Nanobody variants against a DUF7665 domain-containing protein from Alphaproteobacteria

Target sequence: MGDPLAARPDEIALRRDLAAGRFRLGVATGRWRLESIAFPHAVASVIAADGIAYGLRFECSDYPRTAVTASPWDVERDQPLAPAMWPKGTSRIPLAFNPQWKNGTCLYLPCDRVSIQGHDPWRTKHPHLLWEPSKGICKYLAIVHELLNSGEYGGRRAVAA

Starting nanobody, numbered sequentially rather than by an antibody scheme: QVQLVESGGALVQPGGSLRLSCAASGRTVSDLNMRWYRQAPGKEREWVAYIPSDTDPILYEDSVKGRFTISRDDARNTVYLQMNSLKPEDTAVYYCAADEGPFVADPDYWGQGTQVTVSS

Predicted complex (target, then binder):
Amino acid sequence: MGDPLAARPDEIALRRDLAAGRFRLGVATGRWRLESIAFPHAVASVIAADGIAYGLRFECSDYPRTAVTASPWDVERDQPLAPAMWPKGTSRIPLAFNPQWKNGTCLYLPCDRVSIQGHDPWRTKHPHLLWEPSKGICKYLAIVHELLNSGEYGGRRAVAA
Amino acid sequence: QVQLVESGGALVQPGGSLRLSCAASGRTVSDLNMRWYRQAPGKEREWVAYIPSDTDPILYEDSVKGRFTISRDDARNTVYLQMNSLKPEDTAVYYCAADEGPFVADPDYWGQGTQVTVSS
């Protein structure tokens, strides 16, 4: 944590992006919402095709020059989302949302600071999924929103009985 | 451009083991993300296992975890699926597939499939 009397440049930039029109348009159109900020962390929820809101806890150090990394988050309990509650689906979903990857501490996506490490081929093969400082956290949220609103998304794990 | 040919499918008894092979040509398997899928009659094709070009992470569908092992032999340009403790519900056509990364809805290249039947 930085100087409590002065906000750090990375925290200022994050708060600016979360107040800016791109983020607010996503809120107004029901794509996501801000849950909390406790820099360097922020929690936002992404709304899936079935209306379920999936919390993501972002670590935002050196934002936006450095990409964020995010993990599924139980917003009500303020703790990591139990693996049984992660999104289910086909094709991209079980790989992007895989609790085994880094012990569930990040998503397996090119825009994720942790996951891009060691995957240089992704930079040339999937340029549209890379972190872009100018779009910041909204790009990460848009990628997750597309996944959770694709035909591959199959709901969260059955919580039947 | 890329050709994938599965082999090793057979009829086996419950509890048995089988090793599937996926021979690739046109590209090296180390340049591709390799996957196994399976499709039982009347069901949609489902993902089974994943081995990335970078070796990390190796991932499995929950129902096969601990029983199946995916591996890669770069010298033979081949990917394997070792299947142990086979159950009747593992009966399916098994497909090898390859892609540039797990970020596409459909893998770019598919094999023709090999039939695995688990019955007493």
């Amino acid at each position: 944590m930085g100087d409590p009397l002065a906000a750090r440049p990375d925290e200022i930039a994050l708060r600016r992006d979360l107040a800016a029109g791109r983020f607010r348009l996503g809120v107004a159109t029901g794509r996501w919402r801000l849950e909390s900020i406790a820099f360097p962390h922020a929690v936002a929820s992404v709304i899936a095709a079935d209306g379920i809101a999936y919390g993501l806890r972002f670590e935002c150090s050196d934002y936006p020059r450095t990409a964020v990394t995010a993990s599924p988050w139980d917003v009500e309990r303020d703790q990591p989302l139990a693996p049984a509650m992660w999104p289910k689906g086909t094709s991209r979903i079980p790989l992007a949302f895989n609790p085994q990857w880094k012990n569930g501490t990040c998503l397996y996506l090119p825009c994720d600071r942790v996951s891009i490490q060691g995957h240089d081929p992704w930079r040339t093969k999937h340029p549209h999924l890379l972190w872009e400082p100018s779009k910041g956290i909204c790009k990460y949220l848009a990628i997750v929103h597309e996944l959770l609103n694709s035909g591959e998304y199959g709901g969260r794990r059955a919580v039947a009985a | 451009q890329v050709q994938l040919v599965e082999s090793g499918g057979a009829l086996v008894q419950p509890g048995g083991s089988l090793r599937l092979s996926c021979a690739a040509s046109g590209r090296t398997v180390s340049d591709l993300n390799m996957r196994w899928y399976r499709q039982a009659p009347g069901k949609e094709r489902e993902w089974v296992a994943y081995i990335p070009s970078d070796t990390d992470p190796i991932l499995y569908e929950d129902s096969v975890k601990g029983r199946f092992t995916i591996s890669r032999d770069d010298a033979r340009n081949t990917v394997y699926l070792q299947m142990n403790s086979l159950k009747p519900e593992d009966t399916a056509v098994y497909y090898c597939a390859a892609d540039e990364g797990p970020f596409v809805a459909d893998p770019d290249y598919w094999g023709q499939g090999t039939q695995v039947t688990v019955s007493s």

All structures and effects on binding described here were computed, so they are plausible estimates and not measurements.

1. The Val104 to Tyr variant was set against the parent (the best design so far, here the starting nanobody), and its predicted binding was far inferior. Val104, in CDR3, had only grazed the target's Ser91, Arg92 and His126. With tyrosine there, the nanobody could not be placed reliably on the target. Light contact need not mean spare room, and the large ring may not have fitted.

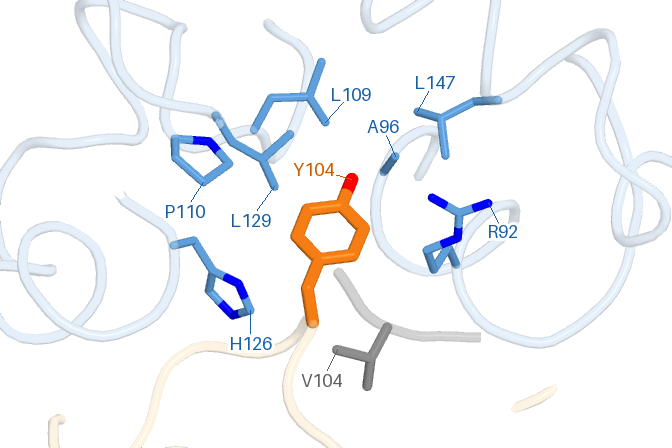
The Val104 to Tyr swap, with the old side chain in gray, the new one in orange and target residues, including Arg92 and His126, in blue. In every panel, a dashed line is a polar contact in that particular model; the text goes by what most predictions agree on, which may be fewer bonds.

2. Judged against the parent, Pro102 to Met diminished predicted binding. This CDR3 proline had rested against the target's Leu95 and Tyr108, whereas the methionine variant gave no dependable complex. Both side chains are nonpolar, but proline also restricts the backbone, so the swap may have loosened a loop shape that suited the target.

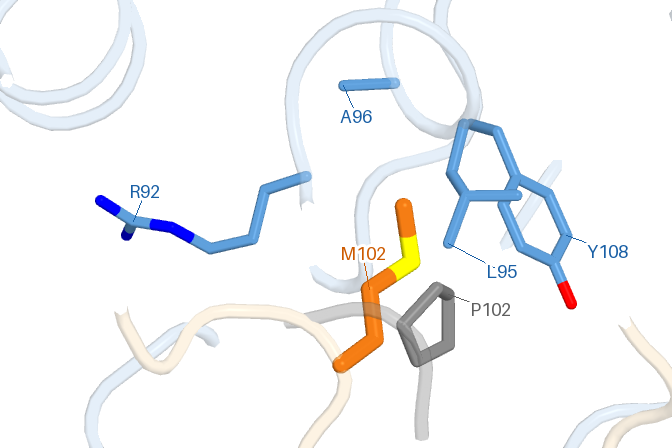
The Pro102 to Met swap, with target residues Arg92, Leu95, Ala96 and Tyr108.

3. The Pro102 to Tyr variant was predicted to bind less tightly than the parent. Its position on the target was too uncertain to show whether anything replaced the proline's contacts with target Leu95 and Tyr108. An aromatic ring had now fallen short as a flexible chain had, suggesting that proline's compactness or rigidity mattered more than added surface.

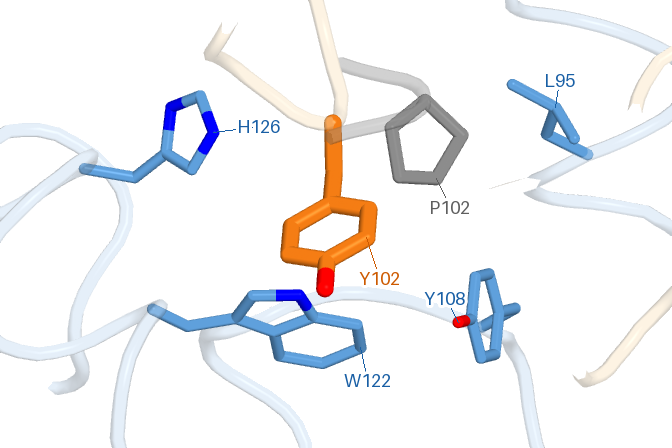
The Pro102 to Tyr swap, with target residues Leu95, Tyr108, Trp122 and His126.

4. Following the swap of Phe103 to Val, the modelled complex showed severely impaired binding. Phe103, in CDR3, had nestled among the target's Tyr108, Leu109, Pro110, Trp122, His126 and Leu129, a largely nonpolar patch formed from loop and helix. No trustworthy arrangement emerged with valine, which is hydrophobic but was probably too short to span the surface that the ring had covered.

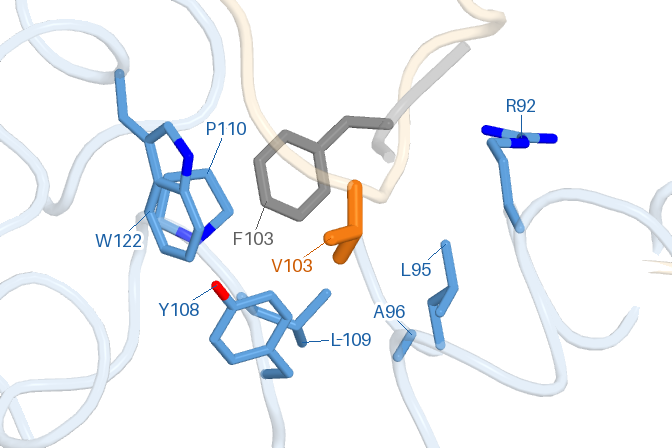
The Phe103 to Val swap, with target residues including Tyr108, Leu109, Pro110 and Trp122.

5. When Pro57 was swapped to Ile, predicted binding went up. In CDR2, the proline had lain against the target's Trp101 and Tyr108. Isoleucine kept both and also reached target Leu95, plausibly covering this hydrophobic surface more fully. Elsewhere, binder Arg35 gained a hydrogen bond to target Ser91, binder Trp47 met target Thr90, and binder Leu59 exchanged its contact with target Asn98 for one with Pro94. The benefit may therefore have been spread across the interface. This variant became the parent.

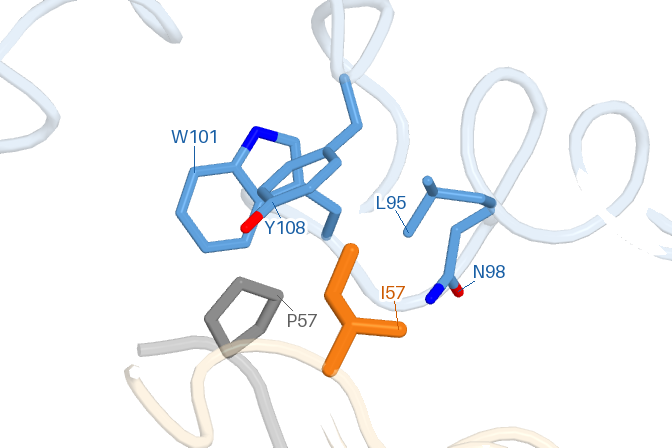
The Pro57 to Ile swap, with target residues Leu95, Asn98, Trp101 and Tyr108.

6. The Asp54 to Gly variant was compared with the new parent, and its computed binding was far poorer. Asp54, in CDR2, had made only glancing contact with the target's Tyr108 and His119, yet with glycine no convincing binding geometry was found. Those contacts did not explain so large a loss. Glycine removes a charged hydrogen-bond acceptor and frees the backbone, either of which could have unsettled the loop.

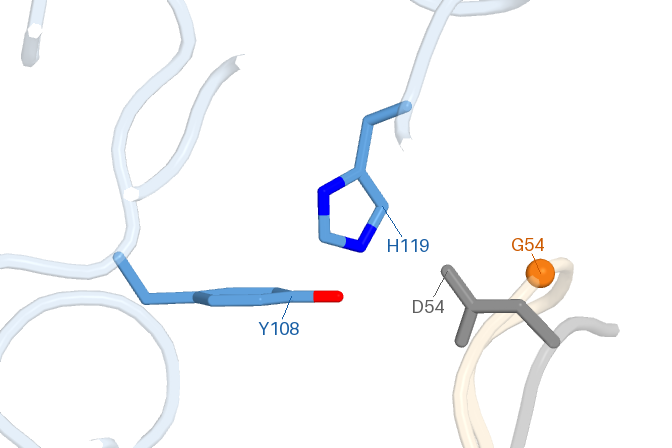
The Asp54 to Gly swap, with target residues Tyr108 and His119.

7. Relative to the parent, Gly101 to Ile weakened predicted binding. The CDR3 glycine had merely brushed target His126, while isoleucine packed against it, so the added contact did not account for the result. A branched side chain limits the backbone angles that glycine can adopt, and strain in the loop may have outweighed the extra packing.

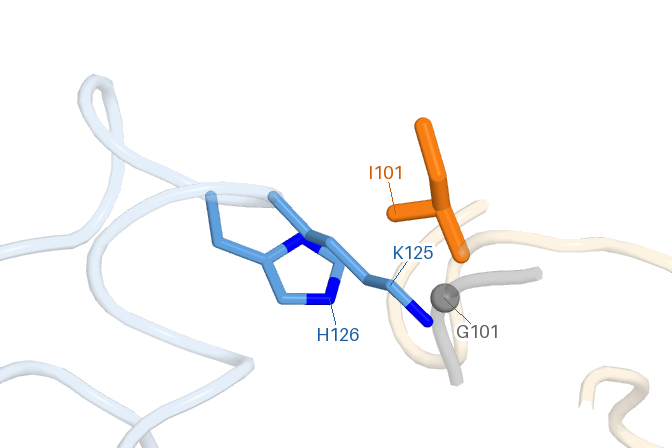
The Gly101 to Ile swap, with target residues Lys125 and His126.

8. The Phe103 to Leu variant was predicted to bind far less tightly than the parent. In this parent the ring touched target Leu95 as well as Tyr108, Leu109, Pro110, Trp122, His126 and Leu129. The leucine variant had no well-defined placement. Leucine comes closer to phenylalanine in size than valine does, so the result hinted that the patch called for a flat aromatic face or the ring's full reach.

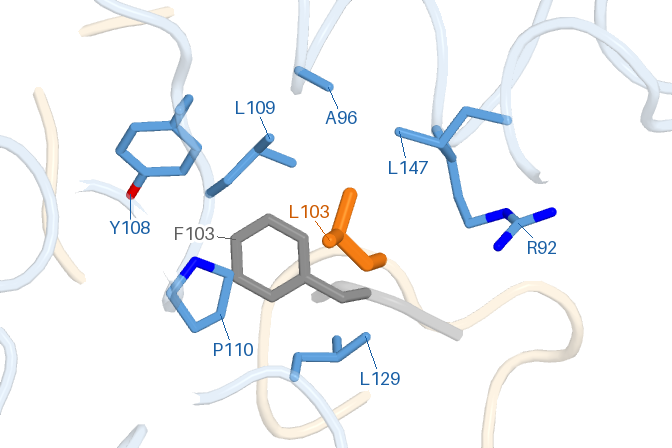
The Phe103 to Leu swap, with target residues including Tyr108, Leu109, Pro110 and Leu129.

9. After the swap of Tyr50 to Leu, the modelled complex showed impaired binding. Both side chains at this CDR2 position leaned on target Leu95, while binder Pro102 lost the contact with target His126 that it had in the parent. These changes offered no clear cause, although keeping a nonpolar contact with Leu95 was evidently not enough.

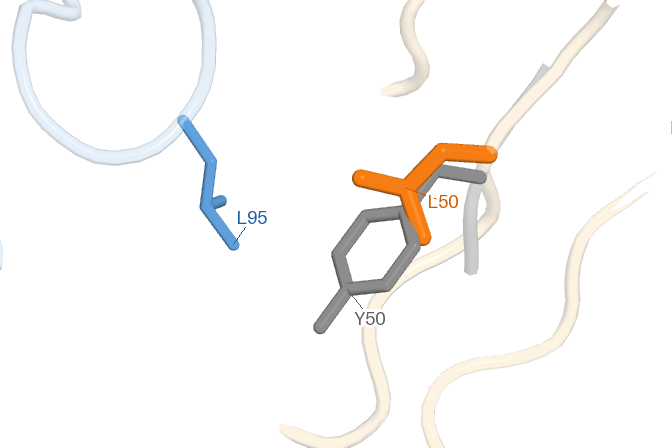
The Tyr50 to Leu swap, with target residue Leu95.

10. With Ala105 swapped to Tyr, predicted binding fell sharply. In the parent, this CDR3 alanine had sat just within reach of the target's Arg92 and Glu152. The variant yielded no reliable complex from which to read new contacts. As at binder position 104, a bulky ring replacing a small side chain may have crowded the target or displaced the loop carrying Phe103.

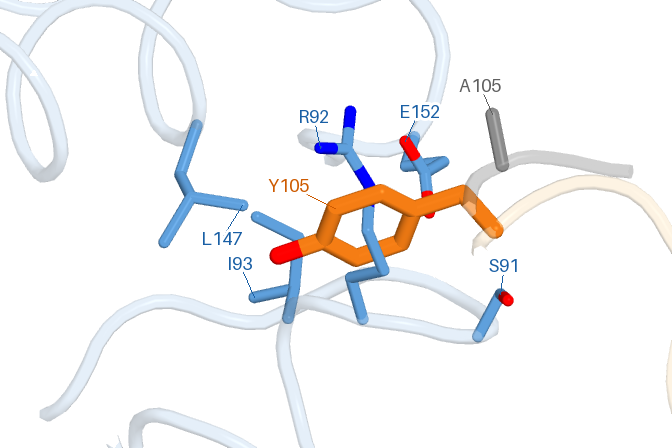
The Ala105 to Tyr variant laid onto the parent's pose, with target residues including Ser91, Arg92 and Glu152.

11. Pro102 to Met was tried again, now against the parent carrying Ile57, and its predicted binding was inferior. This time the contacts could be read: proline had packed against target His126, whereas methionine lay on Leu95. Binder Tyr50 gained contact with target Ser91, and the backbone of binder Phe103 formed a hydrogen bond to target Arg92. However, binder Trp47 lost target Pro94, and binder Ile57 lost target Trp101. Such scattered changes fitted the idea that proline helped set how the nanobody was seated.

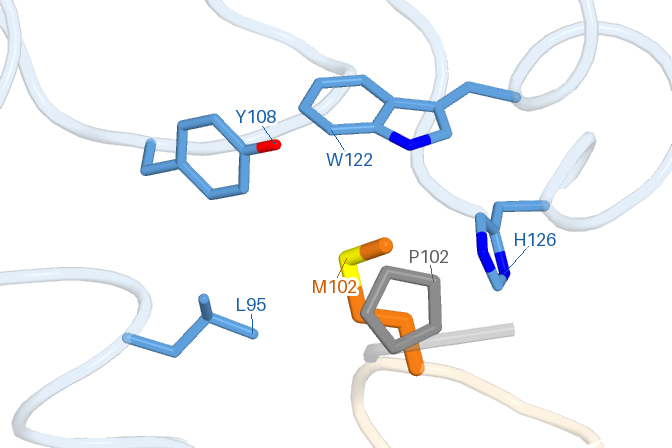
The Pro102 to Met swap, with target residues Leu95, Tyr108, Trp122 and His126.

12. Judged against the parent, Phe103 to Ile greatly diminished computed binding. The ring's broad contact with target Leu95, Tyr108, Leu109, Pro110, Trp122, His126 and Leu129 gave way to a complex too uncertain to interpret. Valine, leucine and isoleucine had all brought large losses, which suggested that hydrophobicity alone could not stand in for the size and shape of phenylalanine.

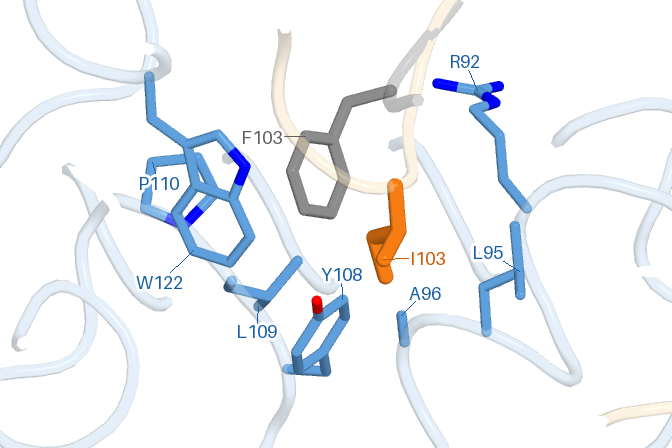
The Phe103 to Ile swap, with target residues including Leu95, Tyr108, Pro110 and Trp122.

13. The Tyr50 to Asn variant was predicted to bind more tightly than the parent. Asparagine gave up the tyrosine's packing on target Leu95 and only skimmed Ser91, while binder Asp31, in CDR1, gained a backbone hydrogen bond to target Lys125. Binder Pro102 lost target His126, just as with leucine at position 50, so that loss could not explain the opposite outcomes. A small polar residue may have let the surfaces settle together in a way that neither tyrosine nor leucine allowed. Asn50 was carried forward with Ile57.

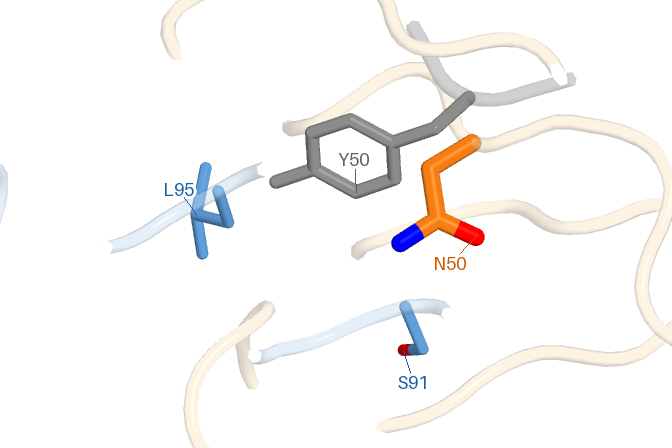
The Tyr50 to Asn swap, with target residues Ser91 and Leu95.

14. Following the swap of Leu59 to Met, the complex showed weaker predicted binding than the new parent. Methionine kept this CDR2 position in contact with the target's helical Pro94 and Leu95, but the binder's framework Trp47 lost its own contact with Pro94. The branched shape of leucine may have supported that neighbouring packing better than a longer, more flexible chain did.

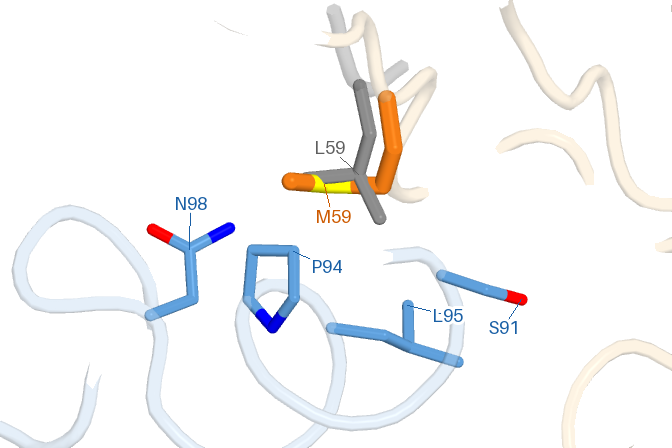
The Leu59 to Met swap, with target residues Ser91, Pro94, Leu95 and Asn98.

15. When Leu59 was swapped to Lys, predicted binding went down. Lysine retained target Pro94 and Leu95, added packing on Asn98, and formed hydrogen bonds to Asn98 and Gln100. Binder Asn50 also reached target Leu95. Against this, binder Asp56 lost its packing on target Trp101 and Tyr108 and its hydrogen bond to the latter. The new polar bonds, which must compete with water, may not have repaid those losses or the loss of leucine's compact fit.

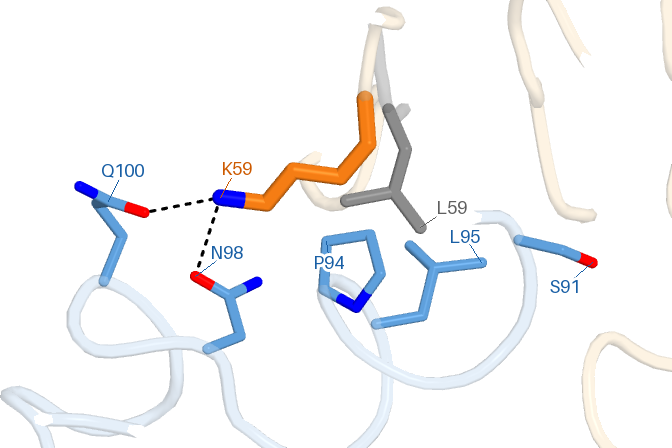
The Leu59 to Lys swap, with target residues including Pro94, Leu95, Asn98 and Gln100.

16. The Asp99 to Ser variant was set against the parent, and its predicted binding was superior. Neither residue at this CDR3 position made a consistent contact with the target, so the effect was presumably indirect. Binder Phe103 gained a backbone hydrogen bond to target His126. Hydrogen bonds from binder Arg35 to target Ser91 and from binder Asp54 to target Tyr108 were lost, as was binder Asp56's packing on target Trp101. A smaller, uncharged residue may have let CDR3 sit more favorably, and the swap was kept.

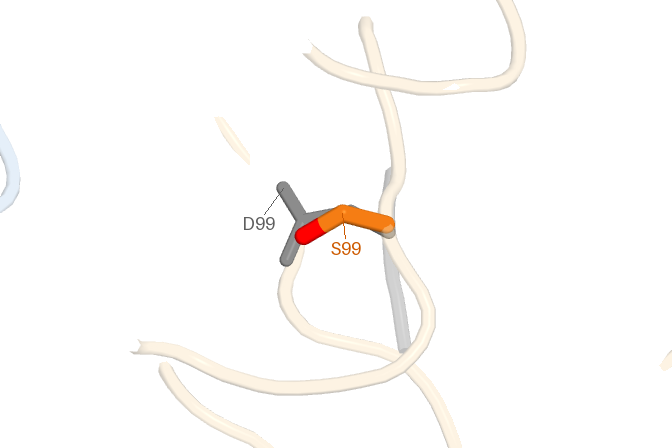
The Asp99 to Ser swap, with no target residue near enough to be drawn.

The best design overall combined Pro57 to Ile, Tyr50 to Asn and Asp99 to Ser. It was predicted to bind far better than the starting nanobody, and its interface was modelled with confidence.

Final sequence: QVQLVESGGALVQPGGSLRLSCAASGRTVSDLNMRWYRQAPGKEREWVANIPSDTDIILYEDSVKGRFTISRDDARNTVYLQMNSLKPEDTAVYYCAASEGPFVADPDYWGQGTQVTVSS

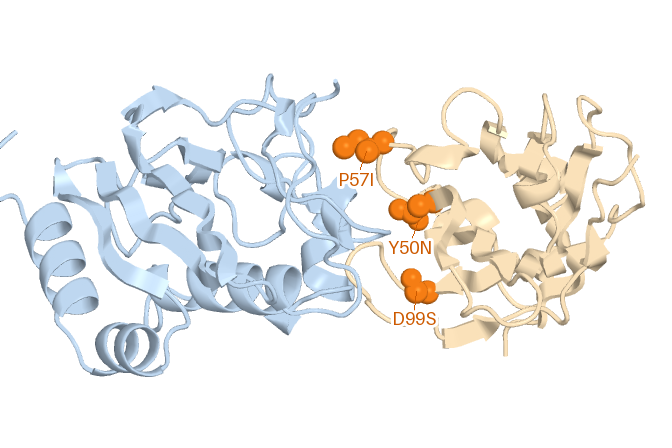
The whole final complex, with the target in pale blue, the binder in pale orange and the side chains that differ from the start as orange spheres.

Above all, the predictions favored a binder that laid the ring of Phe103 on the target patch formed by Leu95, Tyr108, Leu109, Pro110, Trp122, His126 and Leu129. Around it they favored compact nonpolar side chains: Pro102 on target Leu95 and His126, Ile57 on target Leu95 and Tyr108, and Leu59 on target Pro94 and Leu95. Small, neutral polar residues did best at binder positions 50 and 99, despite making little or no direct contact.

Other binder residues supported the final model but were never varied. Trp47 covered target Thr90, Ser91 and Pro94, and Asp62 formed a salt bridge with target Arg157. Thr55 hydrogen-bonded to target Tyr108, while Asp31, Ser53 and Glu100 did so to target Lys125.

The predictions argued against smaller aliphatic residues at binder position 103, tyrosine at 104 or 105, bulkier replacements for Gly101 or Pro102, and long flexible chains at 59. They also strongly disfavored glycine in place of Asp54, which in the final model packed against target Pro121 and hydrogen-bonded to Trp122. Added contacts alone were a poor guide, and this target appeared to favor keeping the CDR3 segment from Gly101 to Ala105 intact while the fit around it was adjusted.